Interviewer: The target is a DUF86 domain-containing protein from Pseudomonadota: MNRSDLERLRDAREYVKYAIQDAGGLSAKALAQARQPQHATLFDLVVIGETLNKVSAELKAAAPSLPWKAVTNLRNIIVHSYWLIDLEIVAAVIEKDLDPLLAELTKLIEFVERTGK

The starting binder is a nanobody, numbered sequentially along its chain: DVQLVESGGGLVHPGGSLRLSCAASGRTFSLFDMGWFRQAPGKDREFVAAIRGFFPTTYYADSVQGRFTISRDNDKNSVYLQMNSLKPEDTAVYYCAAITNAKGLRKPEEYAYWGRGTQVTVSS

Folding the sequences together gives this model.
């Protein structure tokens, strides 16, 4: 039995929080020198991308402001092209995109909860 | 090596429309921030529009807000600028640019990759 869309959204939101915590405010240069925060953050991004990828097409269409394709693309780069990972991109996502992503996920979760799941 | 190639420029009457395209080659820019800049003869290069690579957030110069729309198609590794309600002051060479670091989307010195430009001329 597959997880519901609401369960997927909640899991993704939790891993966004982990990614913010695990990066610890490190710059791209600092992250490149700190393997544990680097690896933890990359794993969190993989989980976010994998989980959001599996949300239904109907729910994705209802929330076009979320970066559905971008999170999947980032996950694919990490999983399939690890030696080509650009830590500048990772740091930019962490610095500028995760807080808005967290906010948009929270809004969508509240919408789904209000409308009966 | 990475190349950006603009197309879609031309001559158009005031009030007309053009759609500029920017295709990247050499590697994928699906998560890069992309910008359009323009330069009229004797003027400094000025910001027109930008689109972020991760969130679909767009930014516009005040002079083009409401008339121009930037968009991207990551499957085609391309960025577009739909230019409506064109005015003679929009006449310029338009340049596509890309950056991996999102600190200053409006500043040309922040962009690492540049196209060679496409001419847009708006005249009666």

What is the site like?

Designer: It is mostly helical, with some adjoining loops. Hydrophobic target residues such as I77, I89, V93 and L101 mix with charged ones such as K96 and D97. All structures and effects here come from a prediction model, and real binding may differ.

Interviewer: Taking the starting nanobody as the baseline, what does S30->G + R52->K do?

Designer: Binding is expected to stay about the same, so the baseline stands. The binder loses a hydroxyl in CDR1 and swaps one positive side chain for another in CDR2. Neither this design nor the baseline has a reliable placement on the target, so there are no contacts to compare.

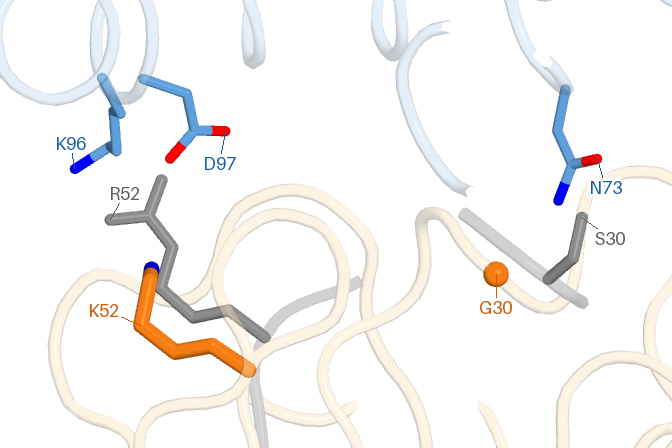
S30->G + R52->K near target N73, K96 and D97, with old side chains in gray, new ones in orange and target residues in blue. Here and below, any dashes link polar atoms that lie close in one sampled model; the text goes by what most predictions agree on, which may be fewer bonds.

Interviewer: What about F55->V in CDR2?

Designer: That is expected to be a weaker binder. Valine keeps the position hydrophobic but is much smaller than phenylalanine. Size or aromatic character may matter, though the placement is too uncertain to show how.

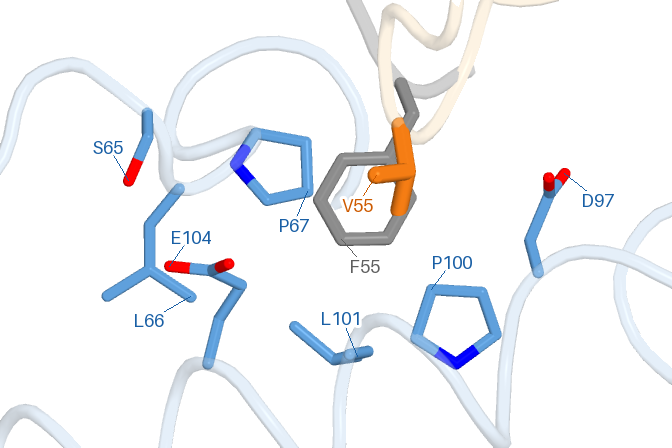
F55->V with target P67, D97, P100 and L101.

Interviewer: And L31->R + F32->L, both in CDR1?

Designer: The prediction is a weaker binder. One hydrophobic side chain becomes charged and its neighbor loses an aromatic ring. Either could be responsible, and the docking remains unresolved.

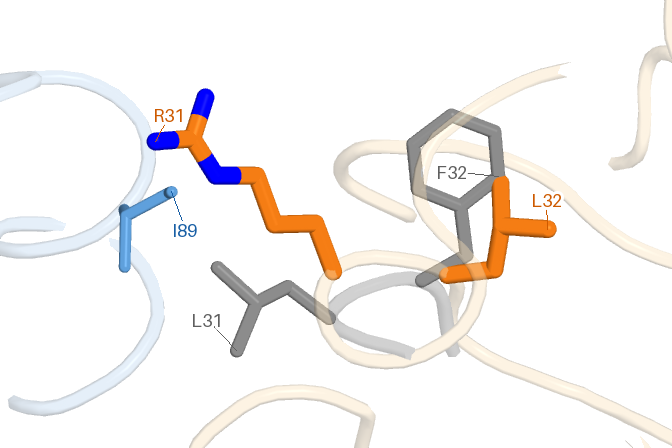
L31->R + F32->L near target I89, with the old binder laid onto the new pose.

Interviewer: How does F55->L + T100->H fare?

Designer: It is expected to bind more weakly than the baseline. Leucine removes the ring at binder position 55, while histidine adds bulk in CDR3. Without dependable contacts, I can't separate their effects.

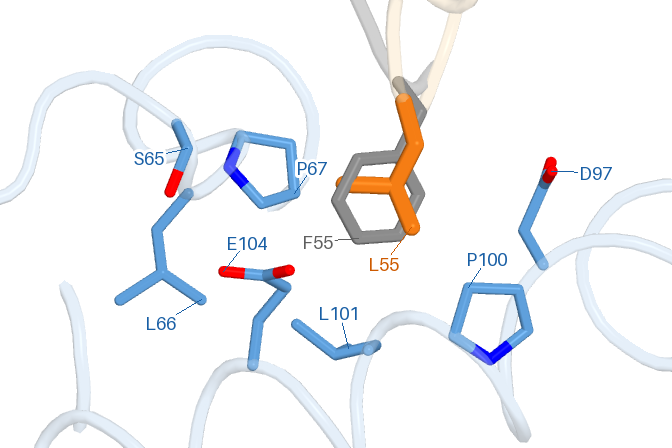
F55->L with target P67, D97, P100 and L101.

Interviewer: What happens with F32->G + F54->H?

Designer: A weaker binder is expected. CDR1 loses a whole side chain and CDR2 gets a smaller, more polar ring. Both mutations remove hydrophobic surface, a possible cause that the uncertain structure can't confirm.

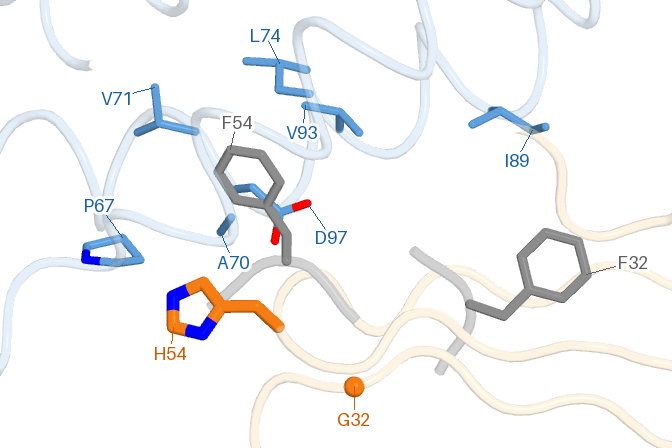
F32->G + F54->H with target P67, V71, I89 and V93.

Interviewer: And L31->I alone?

Designer: It is expected to be neither a stronger nor a weaker binder, and the baseline stays. Isoleucine matches leucine in size and hydrophobicity, which may be why this CDR1 position tolerates it. The placement is still unclear.

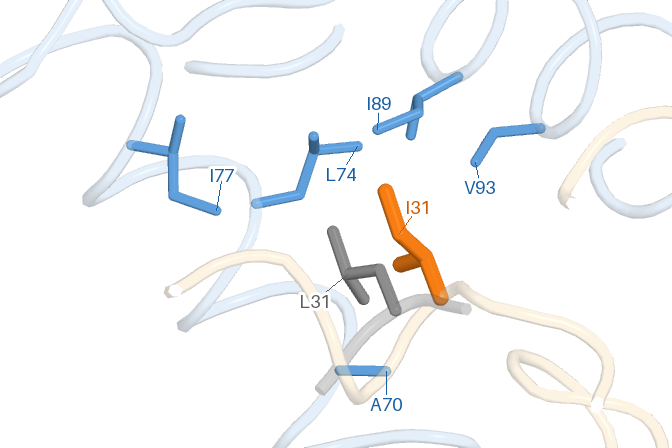
L31->I with target L74, I77 and I89.

Interviewer: What does R52->K + F54->H give?

Designer: An expected weaker binder, again without a trustworthy pose. The lysine also appears in a design with little predicted change, so suspicion falls on the histidine in CDR2, though that mutation isn't isolated.

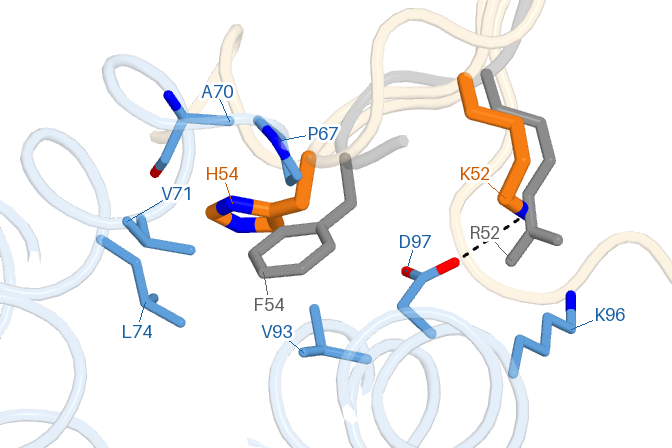
R52->K + F54->H with target P67, V93, K96 and D97.

Interviewer: What about R52->D + F55->S?

Designer: This pair is expected to make a weaker binder. It reverses a charge in CDR2 and replaces a large hydrophobic ring with a small polar group. No reliable contacts show which matters more.

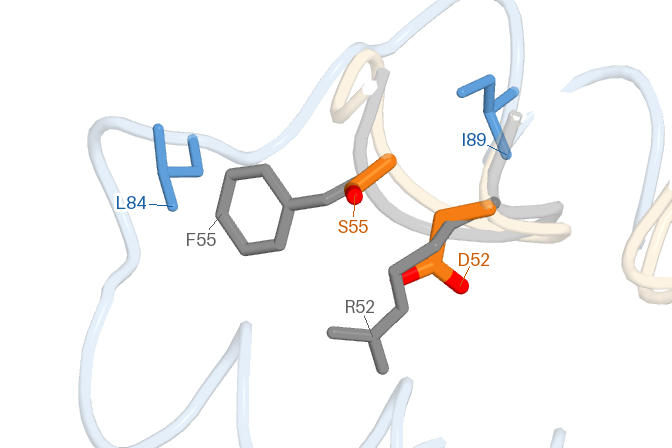
R52->D + F55->S near target L84 and I89, with the old binder laid onto the new pose.

Interviewer: How does F55->H compare?

Designer: It too is expected to be a weaker binder. The docking stays uncertain, but valine offers hydrophobicity without a ring and histidine a ring with little hydrophobicity. I infer that this position favors phenylalanine's combination of the two.

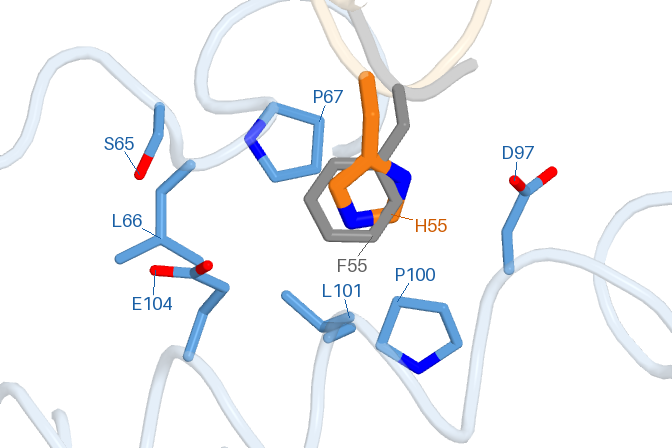
F55->H with target P67, D97, P100 and L101.

Interviewer: And F55->S + P56->G?

Designer: Predicted binding is weaker. CDR2 loses both the ring and proline's backbone constraint. That fits the other replacements of binder F55, but with no clear pose it says little about the glycine itself.

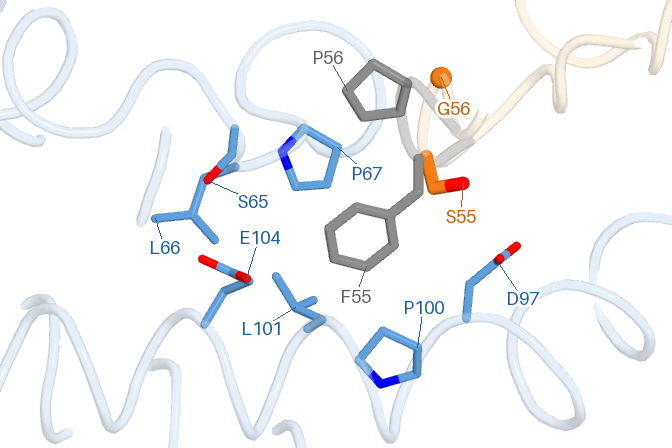
F55->S + P56->G with target P67, D97, P100 and L101.

Interviewer: What does T28->Q + A102->S do?

Designer: This design is expected to be a stronger binder, and it becomes the baseline. The nanobody now settles into a defined position. In CDR1, Q28 lies against target I77, I85, D86 and I89, while S102 in CDR3 just brushes target K96. Glutamine is longer than threonine and may reach across this patch of mixed hydrophobic and polar residues more easily. It makes the broader contact, but the gain belongs to the pair.

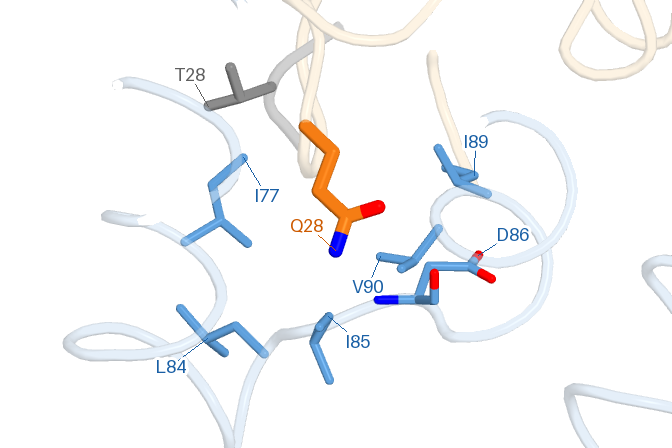
T28->Q with target I77, I85, D86 and I89, with the old binder laid onto the new pose.

Interviewer: From there, what about L31->V + F54->M?

Designer: A much weaker binder is expected. In the baseline, binder L31 rests on target I89, and binder F54 nestles among target P67, A70, V71, V93 and D97. With the mutations, the defined pose disappears. Valine may be too short, or flexible methionine may fill that largely hydrophobic hollow less well than a flat ring.

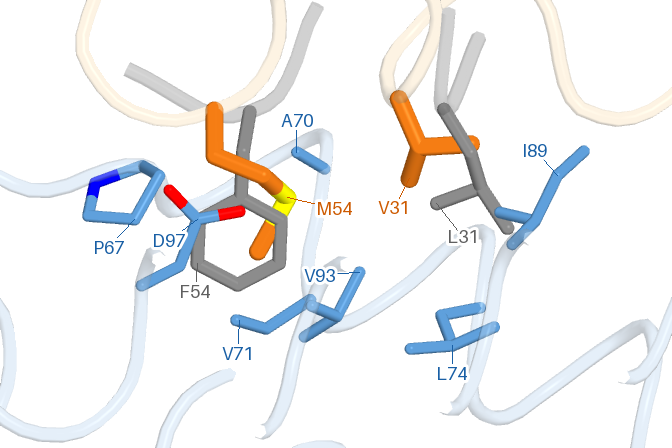
L31->V + F54->M with target P67, V71, I89 and V93.

Interviewer: And F54->M + P56->G?

Designer: That is expected to be a weaker binder, and the pose again becomes unreliable. Binder P56 has no consistent target contact to lose, whereas F54 has that whole hollow. Methionine is common to both designs that lose the pose, which points toward the missing ring without proving it.

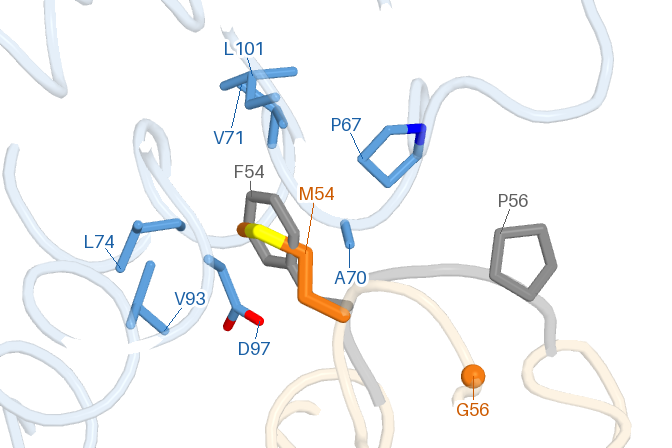
F54->M + P56->G with target P67, A70, V71 and V93.

Interviewer: What comes of S30->L + G53->F?

Designer: We expect a stronger binder, and both mutations join the baseline. In CDR1, S30 only grazes target N73, while L30 presses against it. In CDR2, G53 has no lasting contact, while F53 covers target I89 and V93, plausibly burying hydrophobic surface that glycine cannot reach.

The rest of the interface adjusts too. Binder Q28 picks up target L84, binder F54 reaches target L101, and binder S102 gains a backbone hydrogen bond to target K96. Binder R27 and T100 lose their packing on target L84 and I89, respectively. Neither mutation can take sole credit.

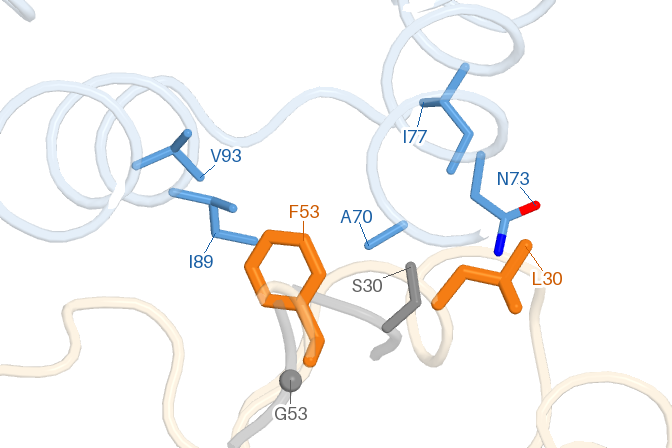
S30->L + G53->F with target N73, I89 and V93.

Interviewer: What about P56->G on its own?

Designer: It is expected to be a stronger binder and is carried forward as the baseline. The contacts don't explain this: neither residue consistently touches the target, and binder F54 even loses its contact with target A70. Glycine may let CDR2 seat its neighboring rings with less strain. The earlier designs with this glycine also replace F54 or F55, which could mask a benefit, and they start from different baselines.

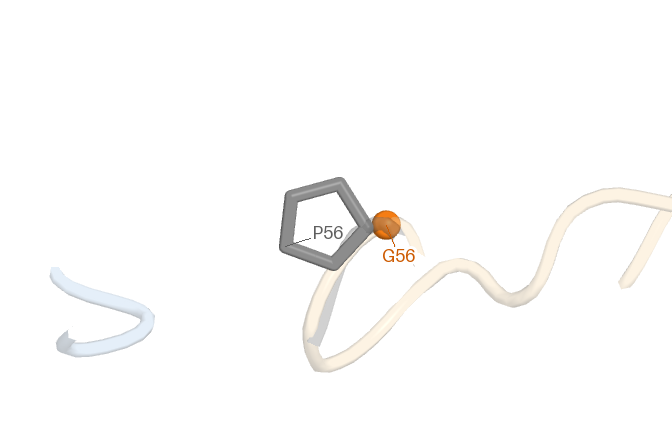
P56->G, with no target residue close enough to be drawn.

Interviewer: What happens with F53->G?

Designer: Reverting to glycine is expected to give a far weaker binder. In the baseline, binder F53 sits on target A70, I89 and V93, and without it there is no dependable pose. This isolates the side chain and suggests that the present interface leans heavily on it, even though an earlier baseline docks with glycine here.

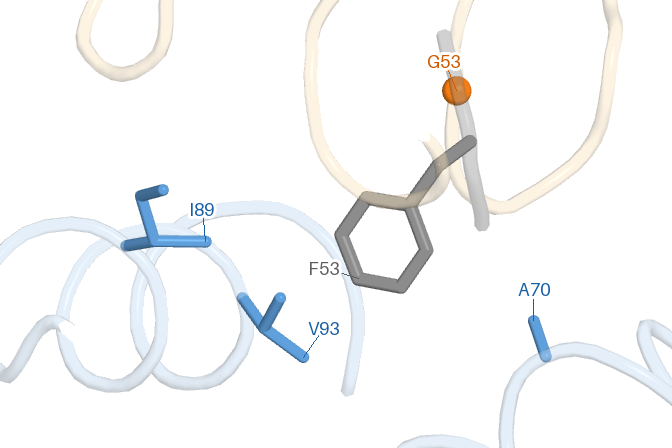
F53->G with target A70, I89 and V93.

Interviewer: And F53->I?

Designer: That is also expected to be a much weaker binder. Isoleucine only skims target A70 and misses I89 and V93. Binder R27 loses its hydrogen bond to target S81, and binder F54 trades target L101 for A70. A new salt bridge from the binder's framework D75 to target K69 doesn't appear to compensate. Taken with glycine, this suggests that position 53 needs the reach and broad face of a ring as well as hydrophobicity.

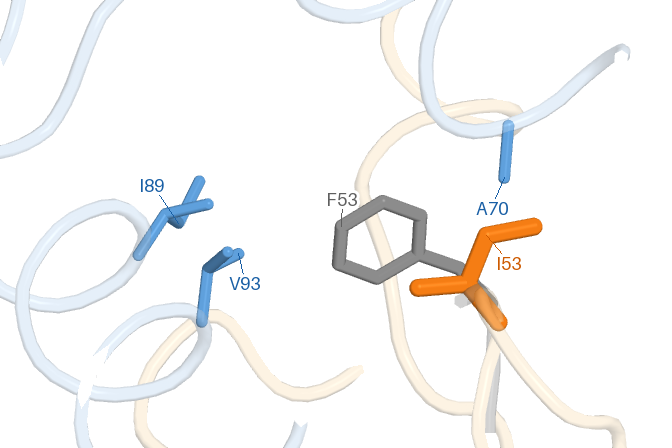
F53->I with target A70, I89 and V93.

Interviewer: Which design is best overall?

Designer: The one carrying T28->Q + S30->L + G53->F + P56->G + A102->S. It is expected to be a much stronger binder than the start, with moderate confidence in its modelled interface.

Its sequence is: DVQLVESGGGLVHPGGSLRLSCAASGRQFLLFDMGWFRQAPGKDREFVAAIRFFFGTTYYADSVQGRFTISRDNDKNSVYLQMNSLKPEDTAVYYCAAITNSKGLRKPEEYAYWGRGTQVTVSS

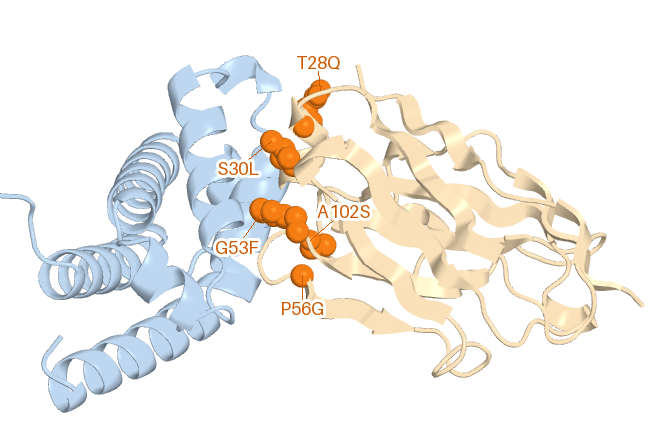
The whole final complex, with the target in pale blue, the binder in pale orange and side chains that differ from the start as orange spheres.

Interviewer: So what does this target want from a binder?

Designer: The predictions favor three consecutive phenylalanines in CDR2. Binder F53 covers target A70, I89 and V93, binder F54 fits among target P67, V71, V93, D97 and L101, and binder F55 lies on target P67, D97, P100 and L101. Single mutations support the rings at 53 and 55, while the evidence for 54 comes from pairs. Glycine is favored over proline just after them, at 56.

CDR1 extends the hydrophobic surface. Binder L30 meets target N73 and I77, binder L31 meets target L74, I77 and I89, and binder F32 also rests on target I89. Binder Q28 now packs on target L84 alone.

Polar contacts complete the modelled interface. Binder R52 forms a salt bridge with target D97, which suggests keeping a positive charge there. Binder R27 hydrogen-bonds to target S81, binder S102 keeps its backbone hydrogen bond to target K96, and binder N101 lies against target E88.

The predictions argue against smaller, more polar or nonaromatic replacements for the CDR2 rings. More tentatively, since those mutations come in pairs, they also disfavor shrinking binder L31 or F32, putting a charge at 31, or reversing the charge at 52.